# Redesigning a minibinder against bacterial peptide deformylase

This site on bacterial peptide deformylase poses a mixed chemical problem. A cleft lined with hydrophobic side chains and exposed backbone groups lies among loops where acidic, basic and nonpolar residues sit side by side. A binder has to complement the greasy surfaces while compensating the polar groups it takes out of water.

The target sequence is: MLKVIKYPNPILKKVAEPVRIFDEALKKIVDAMYETMYASYGIGLAAPQVADSRRFFVIDIHYRPEENELINKDPMVFINPEIIKKEEDIIWEEGCLSLPGLLIPVKRSKKIILKAQDLEGSFIEIQAEDLKAVCIQHELDHLNGVLLTDKLTKEELTLFKKKMERGEILRIESEDEHHPALMG

The starting minibinder, 65 residues long, is: MIIEIRLRNKKLAKKIEKDLREAYKKMSDEEVEKFARKYLKGKGEPYIYRNEDGELVVEVYPPQM

Computed backbone of the complex, before any changes:
């Protein structure tokens, strides 16, 4: 079980470095990240969120514990990921394990092709759409030091900091195409 | 008591809201808060706090990225 790093910890803003060595230590960290993601009730977790500044993340978009007590787990890891194709737009209300209480509608590509490596270092290529595509783009942002807070106006960021300290929720409802989260 | 259950499973969301409202009728304010924290464990991402009027707020969201 790893600790999920919370905003405003500066580790979250570091640009992650490529994974060059595919060893047993990497496999162990990935397994611990799966456990951490599930224990935190998440569907995605990037390595910087657990203080590992390397380019990998895990997802499980099928994780829906609220539907039954027996968890339908199907985790995936993507190492040195790169989106090589983007198509169409989708707006999704996103939240982040490192930003408790923030919900914000973000414009993402609806369909993507992702190139990455697996735990053996072999290259893989996948197509993703809808929630899976959104989740991959969200986690990839973490590898580039980009947080949902970067998609807030200055006024919204100030409000979020206050609400986060009080354990409250800030739900952003802007439909302005010029809002930072909706400019792509 | 303010309840907002934003789970994707709408049938489950309605059941959770009903159970919390029934608990609120039968328990003290402090007991309801303890019940809600235990009851909601594993049922999404719960936020349980008091608003500026001192009213207990319970909000639940689906798993986050």
């Amino acid at each position: 079980m790893l600790k999920v790093i919370k905003y405003p910890n500066p580790i979250l803003k570091k640009v992650a470095e490529p994974v060059r060595i595919f060893d047993e230590a990497l496999k162990k960290i990935v397994d611990a990240m799966y456990e951490t993601m599930y224990a935190s009730y998440g569907i995605g977790l990037a390595a910087p969120q657990v203080a590992d500044s390397r380019r990998f993340f895990v997802i499980d978009i099928h994780y829906r514990p609220e539907e039954n007590e027996l968890i339908n787990k199907d985790p995936m890891v993507f190492i040195n990921p790169e989106i090589i194709k983007k198509e169409e737009d989708i707006i999704w209300e996103e939240g982040c394990l490192s930003l408790p209480g923030l919900l914000i509608p973000v414009k993402r590509s609806k369909k993507i092709i992702l190139k990455a490596q697996d735990l053996e270092g072999s290259f893989i290529e996948i197509q993703a759409e809808d929630l899976k595509a959104v989740c991959i783009q969200h986690e990839l942002d973490h590898l580039n030091g980009v947080l949902l807070t970067d998609k807030l106006t200055k006024e919204e960021l100030t409000l979020f900091k206050k609400k986060m300290e009080r354990g409250e929720i800030l739900r952003i409802e802007s439909e302005d195409e010029h809002h930072p989260a909706l400019m792509g | 008591m303010i309840i907002e259950i934003r789970l994707r499973n709408k049938k489950l969301a309605k059941k959770i809201e009903k159970d919390l409202r029934e608990a609120y009728k039968k328990m003290s304010d402090e007991e309801v808060e303890k019940f809600a924290r235990k009851y909601l464990k594993g049922k999404g991402e719960p936020y349980i706090y008091r608003n500026e009027d001192g009213e207990l707020v319970v909000e639940v969201y689906p798993p986050q990225m």

All structures and binding effects here are computed, not measured. Each trial makes one swap in the current lead, the best design up to that point.

## Trial 1: G42V

G42V adds a branched side chain at the binder's Gly42, a loop residue that only grazes target Tyr41, Pro65 and Glu66. The swap is expected to weaken the complex and is dropped. The variant cannot be placed reliably, so contacts offer no explanation; the loop may need a backbone conformation that glycine adopts more easily than valine.

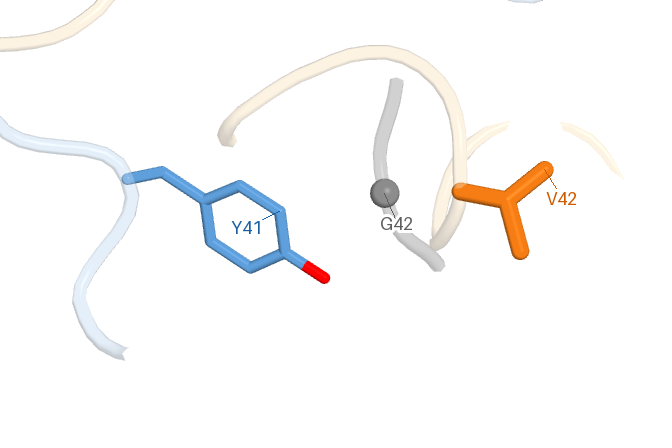
G42V near target Tyr41, with the old side chain gray, the new one orange and target residues blue. These views use one predicted model apiece and draw its polar contacts as dashes; the text follows the consensus of the predictions, so the two can differ.

## Trial 2: N9S

N9S shortens the binder's Asn9, a loop residue resting against target Glu67. The predicted grip is no tighter or looser than before, and Asn9 stays. Serine makes no lasting target contact, while binder Gln64 gains one with target Leu97. The asparagine's contact seems to contribute little in this design.

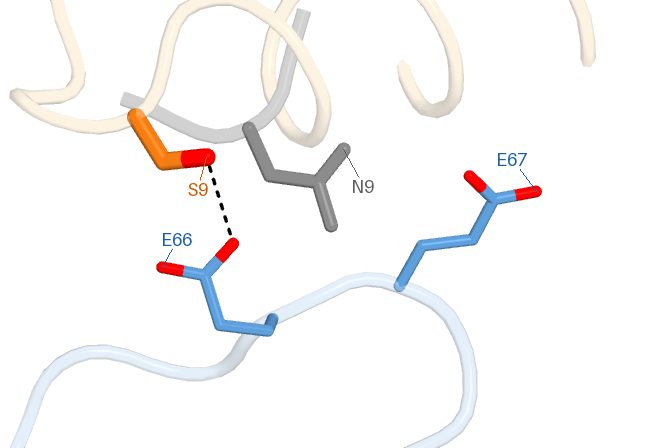
N9S with target Glu66 and Glu67.

## Trial 3: L12D

L12D puts an acid in the binder's first helix, where Leu12 leans on target Glu66. Modelled affinity is lower than the current lead's, so leucine stays. No dependable binding geometry emerges. Losing a hydrophobic side chain plausibly costs packing, and aspartate could also repel the glutamate.

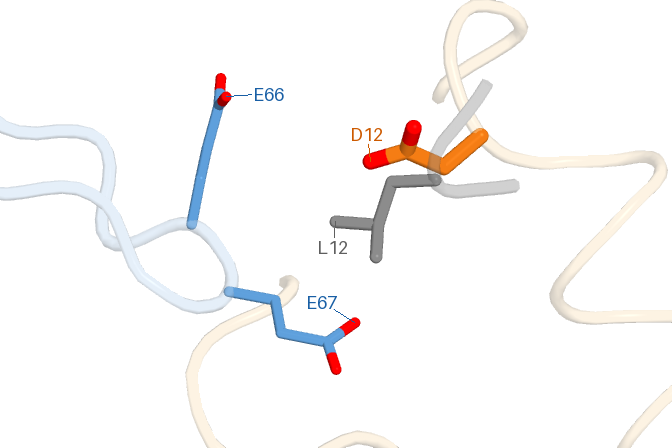
L12D with target Glu66 and Glu67.

## Trial 4: K43E

K43E reverses the charge of the binder's Lys43, a loop residue just brushing target Glu66. The model expects binding to fall, and the swap is set aside. The variant's placement is uncertain, but charges act at a distance, and an acid probably suits the target's Glu66 and Glu67 less well than lysine does.

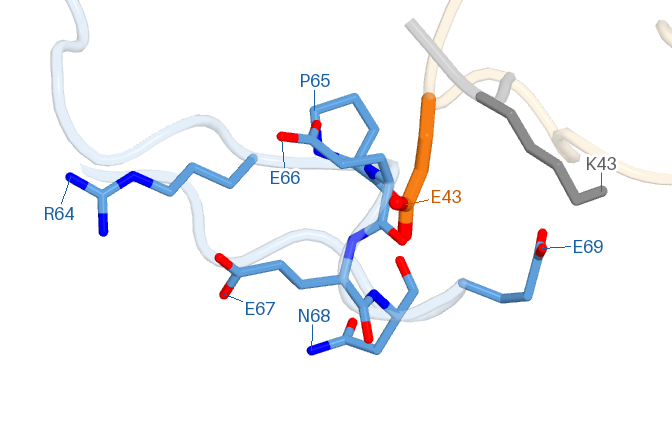
K43E, laid onto the earlier design's pose, beside the target stretch from Arg64 to Glu69.

## Trial 5: Q64A

Q64A trims Gln64 in the binder's tail. This residue makes backbone-to-backbone hydrogen bonds with target Tyr41 and Ile43, and lies against target Gly95, bonding to its backbone too. The swap is expected to leave the complex about as strong, and is not kept.

Alanine retains only the Ile43 bond but nestles against target Cys96 and Leu97, while binder Tyr61 reaches target Arg171. These gains may offset the losses, and the glutamine side chain appears dispensable.

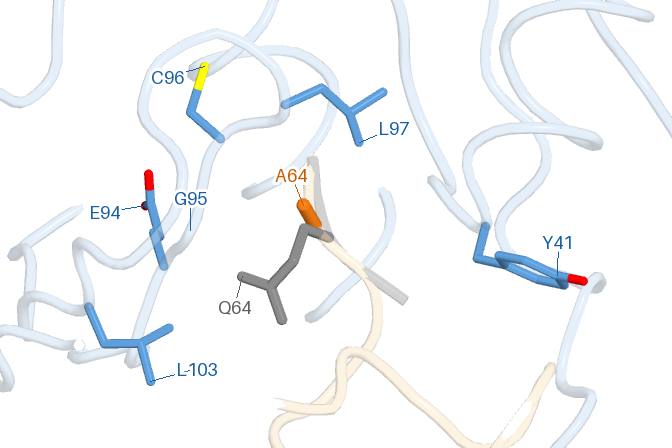
Q64A among target Tyr41, Gly95, Cys96 and Leu97.

## Trial 6: R6K

R6K exchanges one base for another at the binder's Arg6, a loop residue lying against target Arg171 despite their like charges. The computed grip is much the same as before, so arginine remains. The model does not settle on a position for this variant, which leaves only a tentative inference that either positive side chain will serve.

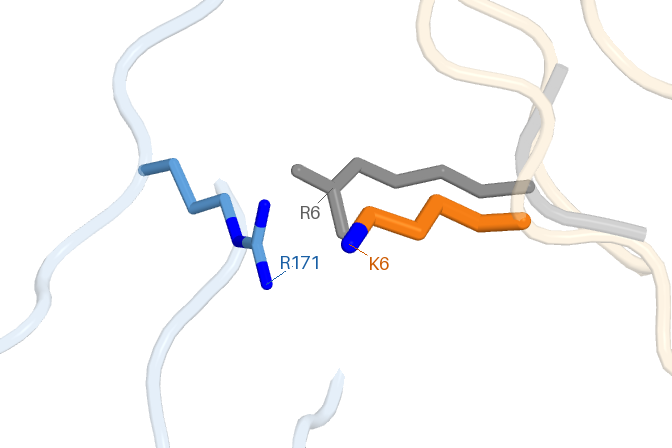
R6K beside target Arg171.

## Trial 7: P46Q

P46Q replaces Pro46 in the binder's second strand, a residue with no persistent target contact. Predicted affinity is higher, and this variant becomes the current lead.

Gln46 has no persistent contact either, although binder Tyr61 now meets target Arg171. That contact also appeared with Q64A without a net benefit, so it hardly explains the result. Proline lacks an amide hydrogen and restricts the backbone, so removing it may let the strand form more regularly.

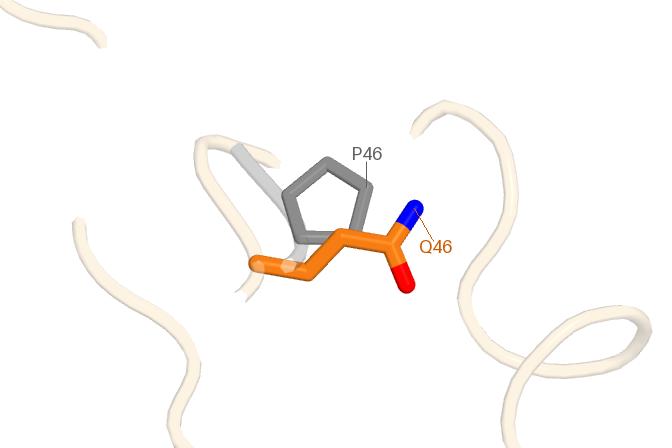
P46Q, with no target residue near enough to draw.

## Trial 8: L12Q

L12Q puts a neutral amide in place of the binder's helical Leu12, which still touches target Glu66. The model expects binding to fall sharply, and leucine is retained. There is no trustworthy bound structure to inspect. Since glutamine is uncharged, repulsion cannot account for both this result and L12D; lost hydrophobic packing fits both.

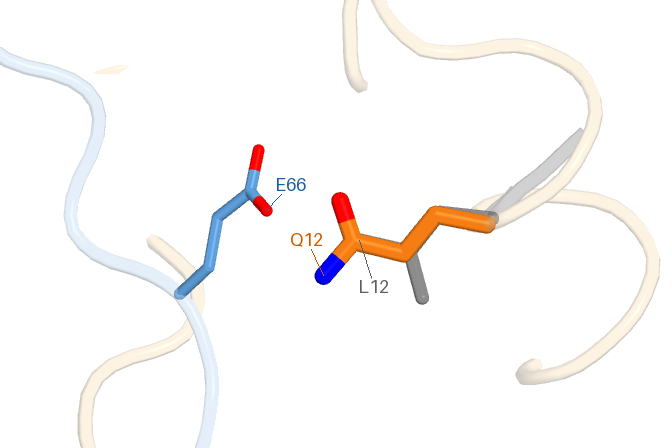
L12Q beside target Glu66.

## Trial 9: P63Q

P63Q changes Pro63 in the binder's tail, where the ring sits against target Gly42 and Pro65. The swap is expected to weaken the complex and is discarded. The variant's contacts are too uncertain to read. In this loop, proline's rigidity may help aim the last two residues into the cleft.

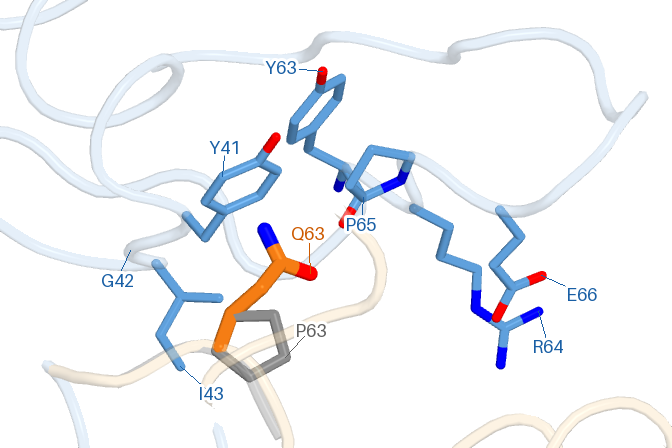
P63Q near target Tyr41, Gly42, Ile43 and Pro65.

## Trial 10: R6M

R6M removes the charge from the binder's Arg6, which in the current lead forms a salt bridge with target Glu93 while still touching target Arg171. The predicted grip is looser than before, so arginine stays. No reliable arrangement is found for the variant. With lysine tolerated earlier, the useful feature is probably a positive charge within reach of Glu93.

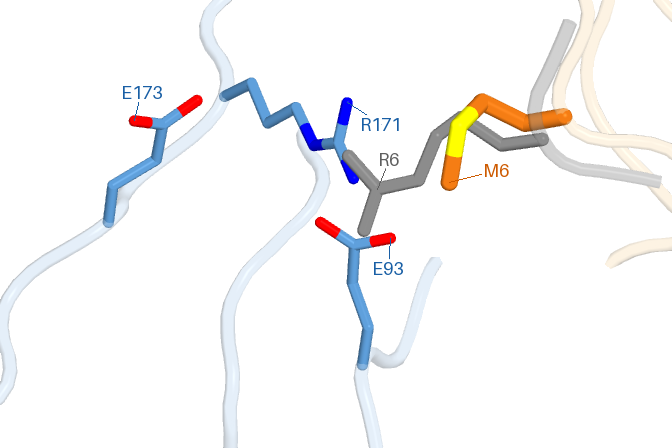
R6M with target Glu93, Arg171 and Glu173.

## Trial 11: E59M

E59M replaces Glu59 on the binder's third strand, which at this stage only skims target Ile169. Computed affinity is higher, and the swap joins P46Q in the current lead.

Methionine settles against Ile169, likely a better partner for that hydrocarbon surface than a carboxylate that prefers water. Elsewhere, binder Arg8 gains hydrogen bonds with target Ile61 and Glu66 and contact with target Arg64, while binder Tyr61 leaves target Arg171. Some of the benefit may therefore come from a wider reseating of the binder.

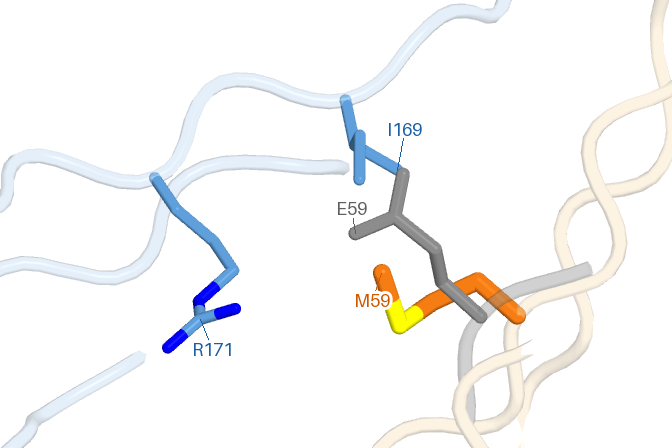
E59M with target Ile169 and Arg171.

## Trial 12: L12Q

L12Q is now made in the design carrying Met59, where binder Leu12 again rests on target Glu66. The model expects binding to fall, and the current lead stands.

This time the contacts can be read. Glutamine touches Glu66 and hydrogen-bonds to its backbone, but binder Arg8, Tyr49 and Tyr61 lose contacts with target Ile61, Ile169 and Gly101, respectively. Such scattered losses suggest that leucine helps hold the binder in shape, a role that one added hydrogen bond does not replace.

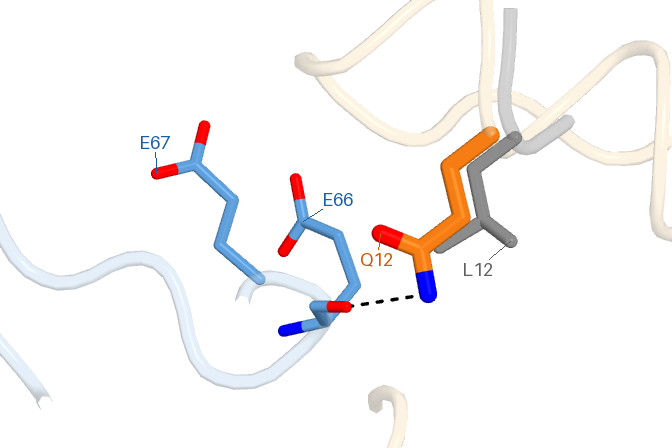
L12Q with target Glu66 and Glu67.

## Trial 13: M65I

M65I alters the binder's last residue. Met65 reaches into the cleft among target Ile43, Glu94, Val134, Cys135 and His138, its backbone hydrogen-bonded to that of target Gly95. The swap is expected to weaken the complex greatly and is rejected.

Isoleucine touches the same pocket residues and adds target Leu131, yet the Gly95 bond is gone. So are the hydrogen bonds from binder Arg8 and Asn9 to the target loop bearing Ile61 and Glu66. Branching next to the backbone probably keeps the tail from seating as it does with slender, flexible methionine.

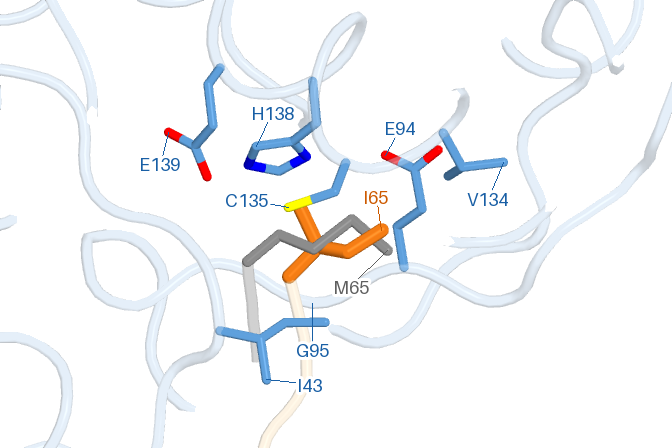
M65I among target Ile43, Glu94, Gly95, Val134, Cys135 and His138.

## Trial 14: Y49Q

Y49Q removes the ring of Tyr49, which extends from the binder's second strand across target Glu168 and Ile169. The modelled grip is looser than before, and tyrosine stays.

Glutamine makes only glancing contact with target Gly167, Glu168 and Ile169. Binder Leu12 picks up target Glu67, but binder Arg8 and Asn9 again lose their hydrogen bonds. The broad ring seems to supply packing that a narrow polar chain cannot.

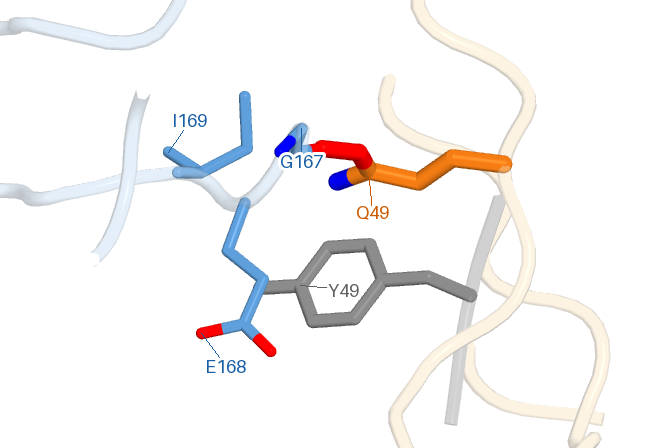
Y49Q beside target Gly167, Glu168 and Ile169.

## Trial 15: Y61M

Y61M replaces the binder's Tyr61, a loop residue that covers target Gly101, Leu103 and Ile169 and hydrogen-bonds to the Gly101 backbone. Predicted affinity is far higher, and the swap is kept.

Methionine touches the same three residues without the hydrogen bond. Binder Tyr47 gains contact with target Gly167 and Glu168, and binder Arg8 bonds to the backbone of target Tyr63, while binder Pro63 leaves target Pro65. A flexible nonpolar chain may fit this patch better than a rigid ring, letting neighbouring residues close in.

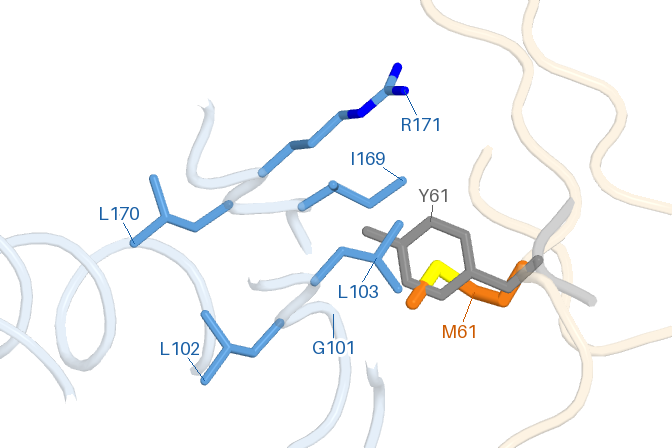
Y61M with target Gly101, Leu103 and Ile169.

## The resulting design

The best design combines P46Q/E59M/Y61M. It is predicted to bind far better than the starting design, and its interface is modelled with confidence.

Its sequence is: MIIEIRLRNKKLAKKIEKDLREAYKKMSDEEVEKFARKYLKGKGEQYIYRNEDGELVVMVMPPQM

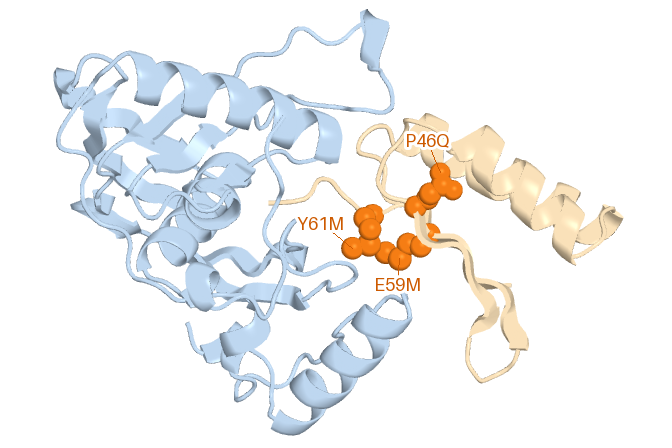
The whole final complex, with the target pale blue, the binder pale orange and the side chains that differ from the start as orange spheres.

## What this target wants from a binder

In the cleft, the predictions favor a binder tail with Pro63 and an unbranched Met65, held by backbone hydrogen bonds; position 64 accepts glutamine or alanine. Around target Leu103 and Ile169, they favor methionines at binder positions 59 and 61, flanked by aromatic Tyr49. Behind the interface, glutamine is preferred to proline at binder position 46.

On the charged loops, the predictions favor a positive residue at binder position 6 near target Glu93, with binder Lys43 and hydrophobic Leu12 near target Glu66. Binder Arg8 and Tyr47 also make extensive modelled contacts, though neither is tested by a swap.

The binder changes predicted to cost affinity, and so best avoided, are aspartate or glutamine at 12, valine for Gly42, an acid at 43, loss of the charge at 6, glutamine at 49 or 63, and isoleucine at 65.